How can a small helical protein grip a surface where aromatic and aliphatic side chains lie among charges of both signs, spread over helices and a long loop? That is the problem posed by this site on a tetratricopeptide repeat protein from a Nitrososphaerota archaeon. All structures and binding effects described here are predicted, not measured.

Target: MRVITWLDRLTDDSNLWLTAVRLEERGDLAKAITLYLEDATKCLTANSLTRAALGGSCAADCLAKGGDTENARAVYNAVARLYWESADSSIGVSVRESLWSLQEAHESFLLAGERENAETVKDLFDSLANRANPFIGDNDEFRLPSARNKITQSPTPGDGCPDVRGSAQVGMAVESFLKLYEQRRPKVTKSRVATPATTEEEVDEFDATSFIGQLG

Starting binder, 89 residues: GRDDEEYFYQFLMLEEEFREFRDDIQDLSDHGGMRAFFLAIETQFGRIMVKLARLLEEAEGDEDLRRRVEDLFDTVDDLFDEFAEEFER

A model of the two together, with the target as the first chain:
């Protein structure tokens, strides 16, 4: 079976995310943002929450570098909520994945300036980690590398990033992504990672055996 | 020239960032079954590779830098294959 190489990926012009990365590297932040959000939109439509959040985060980073703090914060907030939803959807399959997703939601809420929401997901993280304690131990074992903290930017001499404020192209891309996110956003419901013992429907769906199996 | 020194500096910074990234992911416990984490690590490899590809283009005419960039590219590509096999288990 032939493995797709990085050379194959780098030469595939249909890869929106890698194309956006190349544009970002060349300083075309406006186009990079547009393609990151187009990629995130496609991923969200396909219900691939983690890929949508990863693309959205890249766009928000570029928005922040380009001086558009308000749109950066709005996109980070959507990203944080996508990670939170991903944590909810993975709790019945992998507690480790749910914990990682809560960690990413927490960091994204901090970048969005959403302190109350950041505290909420941090508390959910701690509660979930404590319930998994017999098999994991110290919560520090769930401090996995963040997607944003390793290879995020290359330093460049005289790095004055282009200003993207007032770009119609950027504004339309952000508006389109946030509109899709809001249309898709689940109604306010009880988070499954919070697992209170007394809610009738959530108690019926929570399975301690499945929870324990996720730790293996 | 001065451009050559600039690209060589960029390469050294990227090489150091990759080394730290490699050490971090190699120190982690078994990651089997963590698809979301693998996707995030995959995006980091993608950024490294785009930066290396750009350096290769910018280093045209500097054969020593080109060789260094190509060697790091192969090293990163091999590490990704090892990492991907671990997560497919």
């Amino acid at each position: 079976m032939r493995v797709i190489t990085w050379l194959d990926r780098l030469t595939d012009d249909s890869n929106l995310w890698l194309t956006a990365v190349r544009l970002e590297e060349r300083g075309d932040l406006a186009k990079a943002i547009t393609l990151y959000l187009e990629d995130a939109t496609k991923c969200l439509t396909a219900n691939s929450l983690t890929r949508a959040a990863l693309g959205g985060s890249c766009a928000a980073d570029c928005l922040a570098k380009g001086g558009d703090t308000e749109n950066a914060r709005a996109v980070y907030n959507a990203v944080a909520r996508l990670y939170w939803e991903s944590a909810d959807s993975s709790i019945g399959v992998s507690v480790r994945e749910s914990l990682w997703s809560l960690q990413e939601a927490h960091e994204s809420f901090l970048l969005a300036g959403e302190r109350e929401n950041a505290e909420t997901v941090k508390d959910l993280f701690d509660s979930l980690a404590n319930r998994a304690n017999p098999f994991i131990g110290d919560n520090d074992e769930f401090r996995l590398p963040s997607a944003r903290n390793k290879i995020t930017q290359s330093p460049t001499p005289g790095d004055g990033c282009p200003d993207v404020r007032g770009s119609a192209q950027v504004g339309m891309a952000v508006e389109s992504f946030l509109k899709l996110y809001e249309q898709r956003r689940p109604k306010v419901t009880k988070s499954r990672v919070a697992t209170p013992a007394t809610t009738e429907e959530e108690v019926d769906e929570f399975d301690a055996t499945s929870f324990i199996g996720q730790l293996g | 020239g001065r451009d050559d020194e600039e690209y060589f500096y960029q390469f050294l910074m990227l090489e150091e960032e990759f080394r730290e990234f490699r050490d971090d992911i190699q120190d982690l416990s078994d990651h089997g079954g963590m698809r979301a984490f693998f996707l995030a690590i995959e995006t980091q490899f993608g950024r490294i590779m785009v930066k290396l590809a750009r350096l290769l283009e910018e280093a045209e005419g500097d054969e020593d830098l080109r060789r260094r960039v190509e060697d790091l590219f192969d090293t990163v590509d091999d590490l990704f294959d090892e990492f991907a096999e671990e997560f497919e288990r």

Every substitution is in the binder. Each mutant is made from and compared with the reference, the best design so far.

Q: What does R35Q/F37L/R47E do in helix 2?

A: Predicted affinity decreases sharply, and the binder docks differently. Arg47 gives up a salt bridge to target Glu24, a hydrogen bond to Tyr36 and packing on Trp17; Glu47 pairs with target Arg51 instead. Leu37 loses target Pro145, while Gln35 leaves the like charge of target Arg51 for Ile151. The charge reversal at 47 is a plausible cause, but is not isolated.

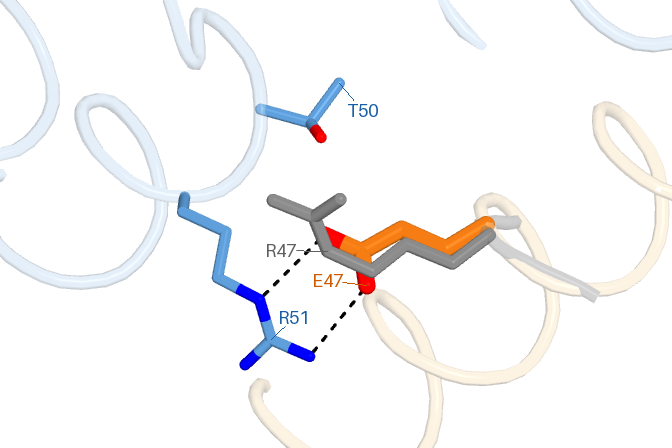
R47E near target Thr50 and Arg51, with the old binder laid onto the new pose (old side chain gray, new orange, target blue). Only one of the repeated predictions is pictured each time, with dashes for its possible hydrogen bonds; the text goes by what most predictions agree on, which may be fewer bonds.

Q: How does E6A/D30E/E42A fare?

A: It is computed to be strongly unfavorable, with no reliable binding pose. Binder Glu6 and Asp30 only graze the target, whereas Glu42 in helix 2 forms salt bridges with target Arg9 and Arg51. Alanine cannot, which may be the main loss.

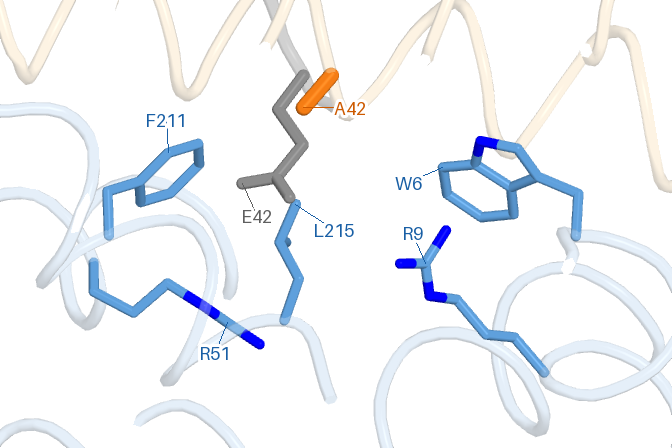
E42A with target Trp6, Arg9 and Arg51.

Q: What about F37E alone?

A: It is expected to hurt. Phe37, early in helix 2, rests on target Pro145, while the glutamate lies against target Trp100. A carboxylate probably suits these ring surfaces less well than a phenyl group.

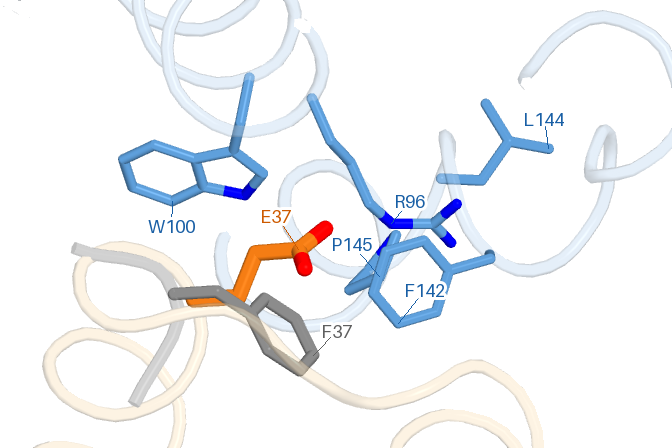
F37E among target Trp100, Leu144 and Pro145.

Q: What follows from K51E?

A: Predicted affinity decreases steeply, and no dependable pose emerges. Lys51 in helix 2 packs against target Ile151 and Glu25, forming a salt bridge with the latter. Reversing its charge likely turns that attraction into repulsion.

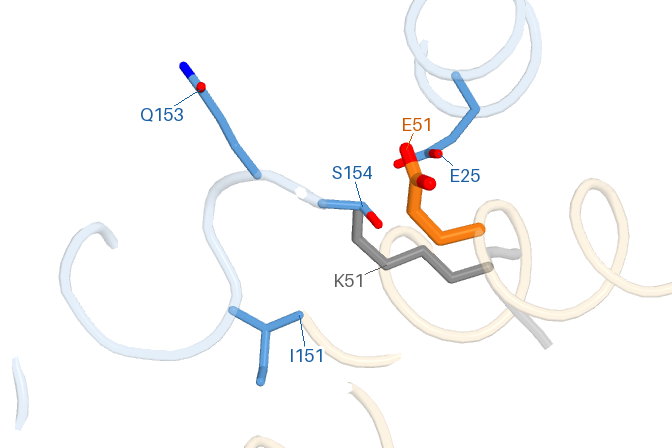
K51E, laid onto the earlier pose, near target Glu25 and Ile151.

Q: And E17Q, in helix 1?

A: Predicted affinity increases, and this mutant becomes the reference. Glu17 lies against target Ile151; Gln17 packs on and hydrogen-bonds to Ser154 in the same loop. A neutral amide, able to donate as well as accept hydrogen bonds, may suit this uncharged stretch better.

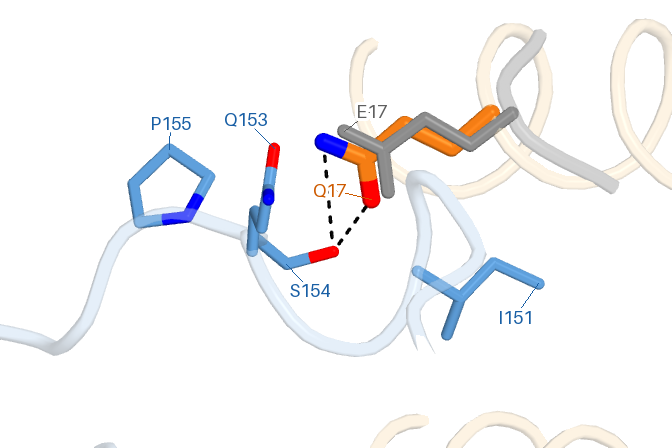
E17Q near target Ile151 and Ser154.

Q: Does R89H matter?

A: Predicted affinity is essentially unchanged, so the reference stays. Neither side chain at the binder's C-terminus holds a lasting contact. Binder Gln17 moves from target Ser154 to Ile151, suggesting that this particular hydrogen bond is dispensable.

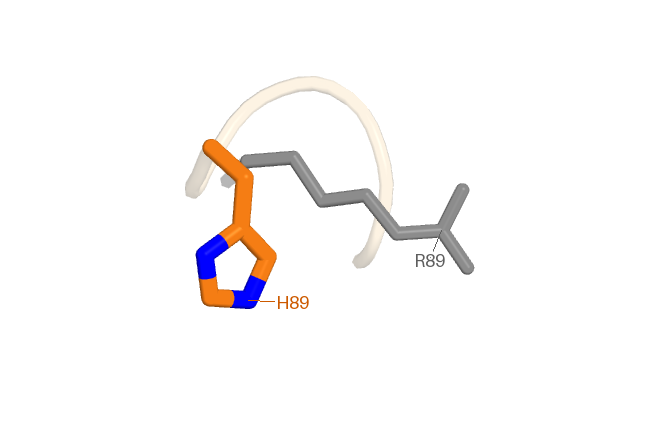
R89H, with no target residue close enough to draw.

Q: What is the effect of M34S?

A: It is computed to be unfavorable. From the loop before helix 2, Met34 reaches target Arg96, Glu97 and Leu144. Serine touches only Glu97, and the pose shifts, presumably because a short polar group cannot cover the same surface.

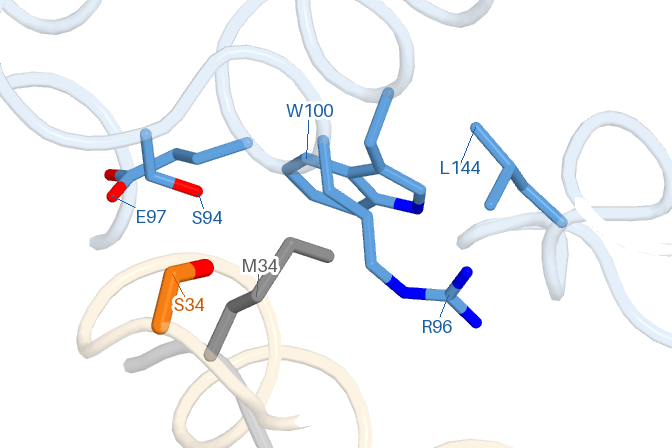
M34S with target Arg96, Glu97 and Leu144.

Q: How does M34S/A53V/D77E compare with the reference?

A: This combination is expected to hurt. Ser34 hydrogen-bonds to target Glu97 but lacks methionine's reach, and the pose again shifts. Val53 in helix 2, like the alanine, hardly meets target Leu10. Glu77 in helix 3 gains packing on target Trp6, apparently too little to compensate.

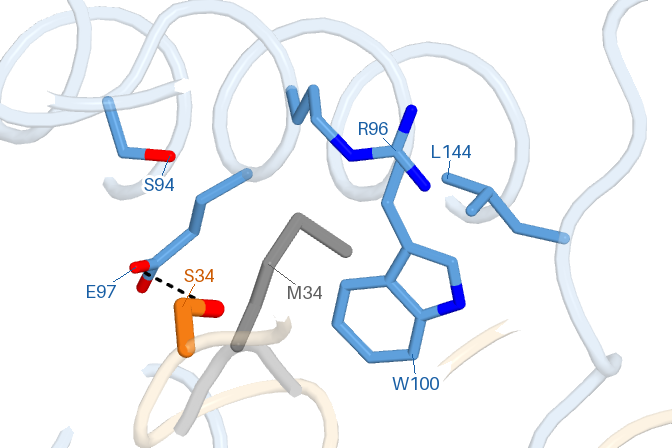
M34S with target Arg96, Glu97 and Trp100.

Q: What happens with F21H/G46F/K51Y?

A: Predicted affinity decreases greatly, leaving no trustworthy pose. The mutant removes Phe21 of helix 1, which packs on target Ile151, and the Lys51 salt bridge to target Glu25. Gly46 in helix 2 sits close to target Trp6, Trp17 and Leu18, where a phenyl ring may not fit. Any of these could contribute.

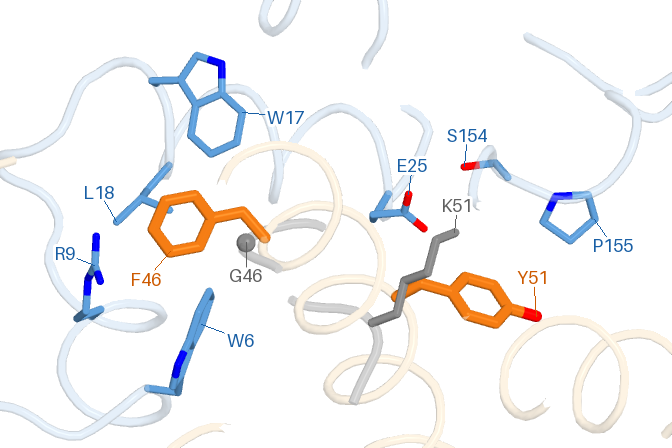
G46F and K51Y with target Trp6, Trp17, Leu18 and Glu25.

Q: And M34R/F37Y/K51Y?

A: It is computed to be highly unfavorable, and the pose shifts. Tyr37 preserves phenylalanine's contacts with target Trp100, Leu144 and Pro145. Arg34, however, finds no steady partner, and Tyr51 abandons target Glu25 for Pro155. Those two losses seem the likelier causes.

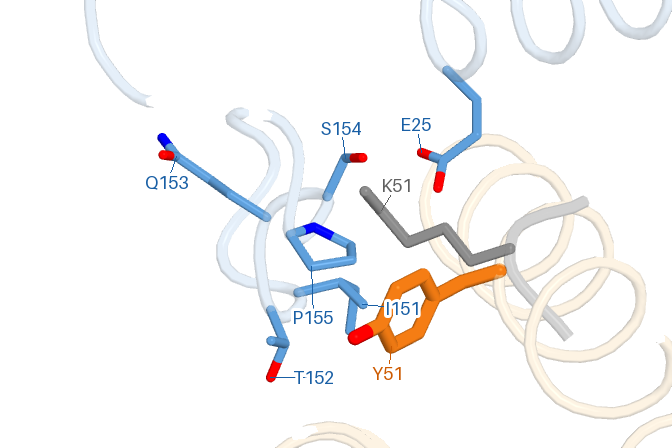
K51Y near target Glu25 and Pro155.

Q: Where does D24L/S29G/F37Q lead?

A: Predicted affinity decreases. Leu24 in helix 1 adds packing on target Pro145 and Asn149, and loop position 29 has no steady contact either way. Gln37 only brushes target Glu97 and Trp100, so losing the aromatic ring's packing probably outweighs the leucine's gain.

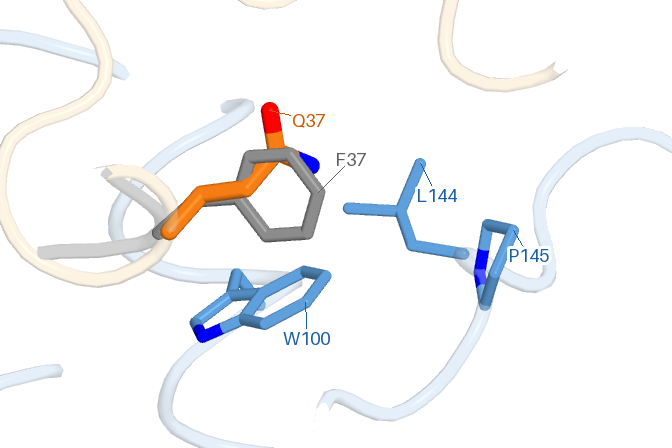
F37Q with target Trp100, Leu144 and Pro145.

Q: What does R35Q/A36G/R54L bring to helix 2?

A: It is computed to be favorable and becomes the reference. Gln35 loses a backbone hydrogen bond to target Glu97; Gly36 keeps its own but sheds alanine's packing on Thr50, Glu97 and Trp100. Leu54 packs on target Glu25, replacing arginine's hydrogen bond to that backbone and its contact with Pro157.

Elsewhere, the backbones of binder Ser29 and Phe37 gain hydrogen bonds to target Arg96 and Glu97, respectively, and binder Gln17 bonds to target Thr152. Glycine may let the helix end settle closer, but no single substitution can be credited.

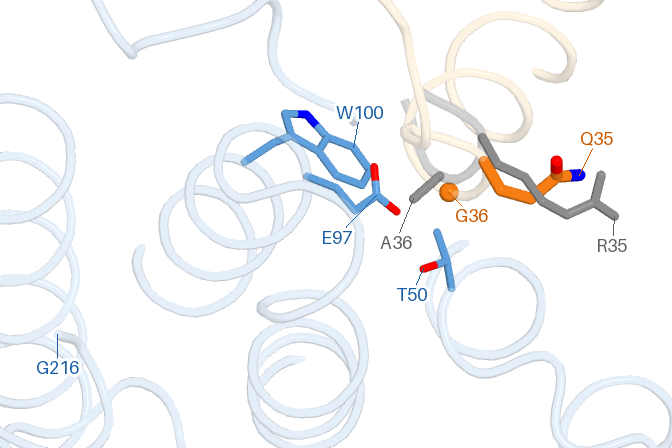
A36G and R35Q near target Thr50, Glu97 and Trp100.

Q: What does T43M change?

A: Predicted affinity holds about level, and the reference is retained. Thr43 in helix 2 packs on target Trp17, and methionine also reaches Arg51 and Leu54. There seems to be room here, though filling it brings no evident benefit.

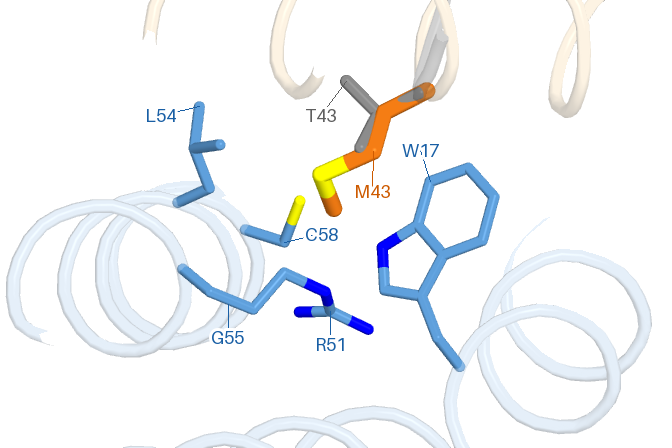
T43M with target Trp17, Arg51 and Leu54.

Q: How about L39I?

A: It is computed to be neutral and is not kept. In helix 2, isoleucine packs on target Arg51 and Leu54, which leucine only skims, and binder Glu42 gains a salt bridge to target Arg51. These contacts do not explain the flat result.

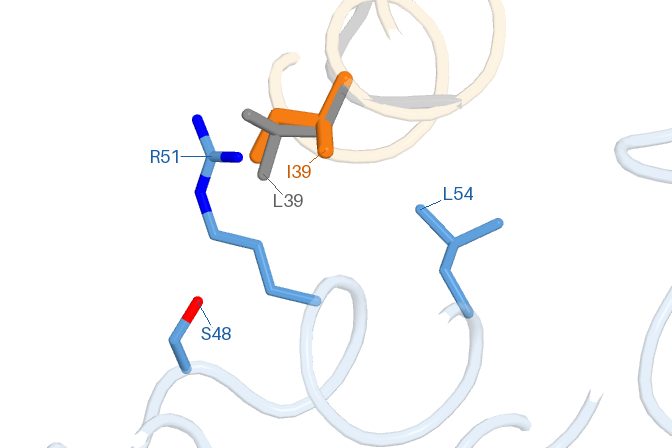
L39I beside target Arg51 and Leu54.

Q: What happens when F37E/L39I/T43M are combined?

A: The set is expected to hurt. Ile39 and Met43 both pack on target Leu54. Glu37 forms a salt bridge with target Arg96 and still touches Trp100, but loses the Pro145 packing and the backbone bond to Glu97. Since the other two substitutions are individually neutral, F37E is the likely cause.

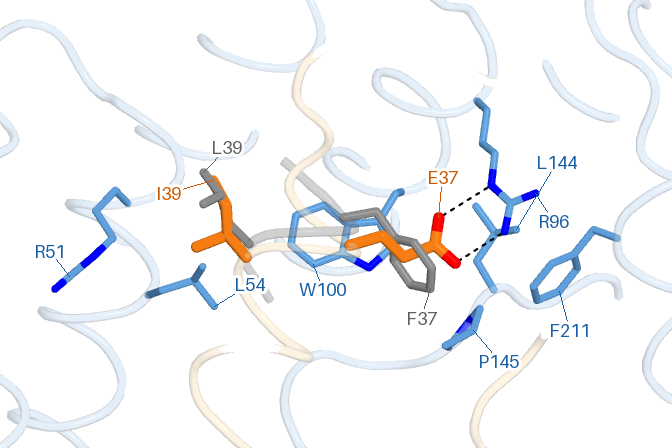
F37E and L39I with target Leu54, Arg96, Trp100 and Pro145.

Q: What comes of Q17E/F37E/T43F?

A: Predicted affinity decreases. Phe43 spreads over target Trp17, Arg51, Leu54 and Cys58, but Glu17 loses target Ile151 and Thr152, and Glu37 again trades target Pro145 for Arg96. Earlier single substitutions suggest that both glutamates are costly, leaving the effect of Phe43 unknown.

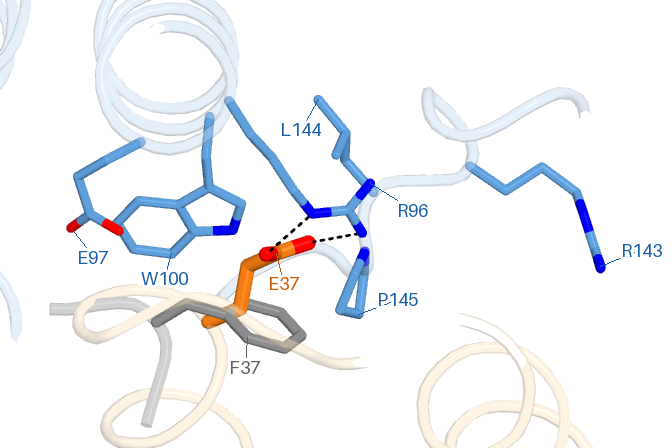
F37E near target Arg96, Trp100 and Pro145.

Q: How does R47E/I48V/L54A perform?

A: It is expected to hurt badly, and the pose shifts. Arg47 loses its bonds to target Glu24 and Tyr36 and its packing on Val21, Asn149 and Ile151; the glutamate contacts Trp17 and Thr152 instead. Val48 slips from target Ile151 to Thr152, and Ala54 loses target Glu25. Both mutants carrying R47E fare very poorly in the predictions, which implicates the charge reversal without isolating it.

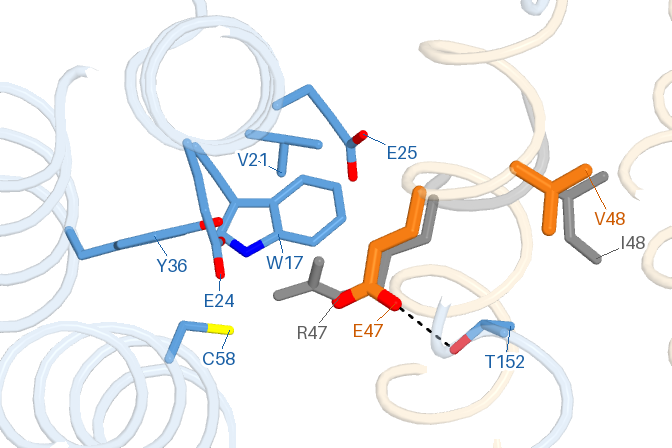
R47E and I48V with target Trp17, Glu24, Tyr36 and Thr152.

Q: What does R19E do?

A: Its computed effect is negligible, and the reference stands. This helix 1 position has no steady target contact with either charge, which probably explains the tolerance.

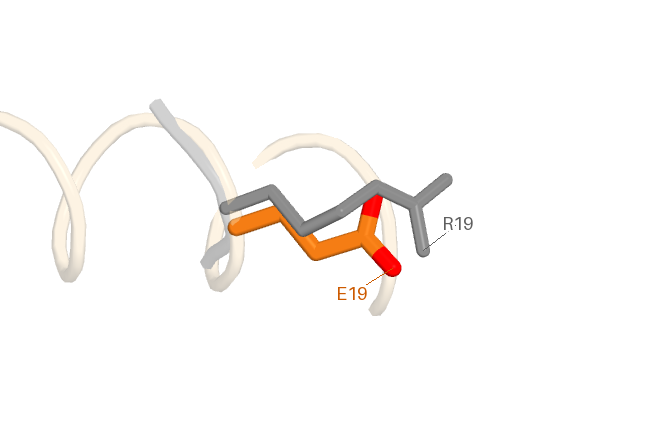
R19E, with no target residue near enough to show.

The best design overall carries E17Q/R35Q/A36G/R54L. It has a confidently modelled interface and a higher predicted affinity than the starting binder.

Final binder: GRDDEEYFYQFLMLEEQFREFRDDIQDLSDHGGMQGFFLAIETQFGRIMVKLALLLEEAEGDEDLRRRVEDLFDTVDDLFDEFAEEFER

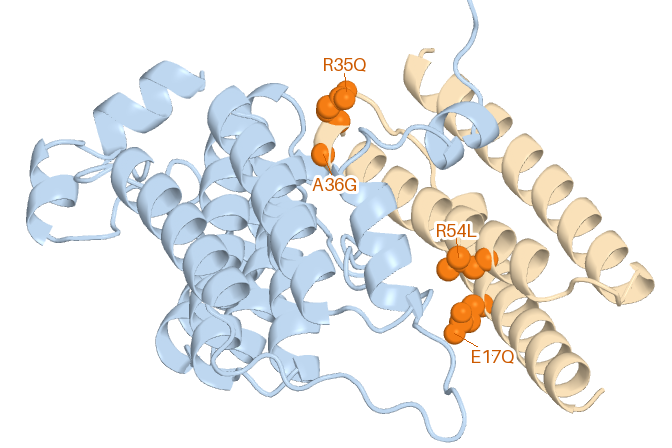
The final complex, with the target pale blue, the binder pale orange and side chains that differ from the start as orange spheres.

Q: What does this target want from a binder?

A: The predictions favor complementary charges along helix 2: Lys51 facing target Glu25 and, on evidence from combined substitutions, Arg47 facing target Glu24 and Glu42 facing target Arg9. They favor an aromatic ring at binder position 37 against target Trp100 and Pro145, methionine's long nonpolar chain at 34, and a neutral amide at 17 beside the target's loop. Binder Gln35, Gly36 and Leu54 are favored as a set. Binder Phe45, Met49, Phe73 and Phe80 cover target Trp6 and Leu10, although their importance is untested.

The predictions argue against acidic residues at binder positions 17, 37 and 51, and probably 47, and against shortening Met34 to serine. Extra packing at 39 or 43 alone brings no computed gain, and a new salt bridge at 37 does not appear to repay the loss of the ring.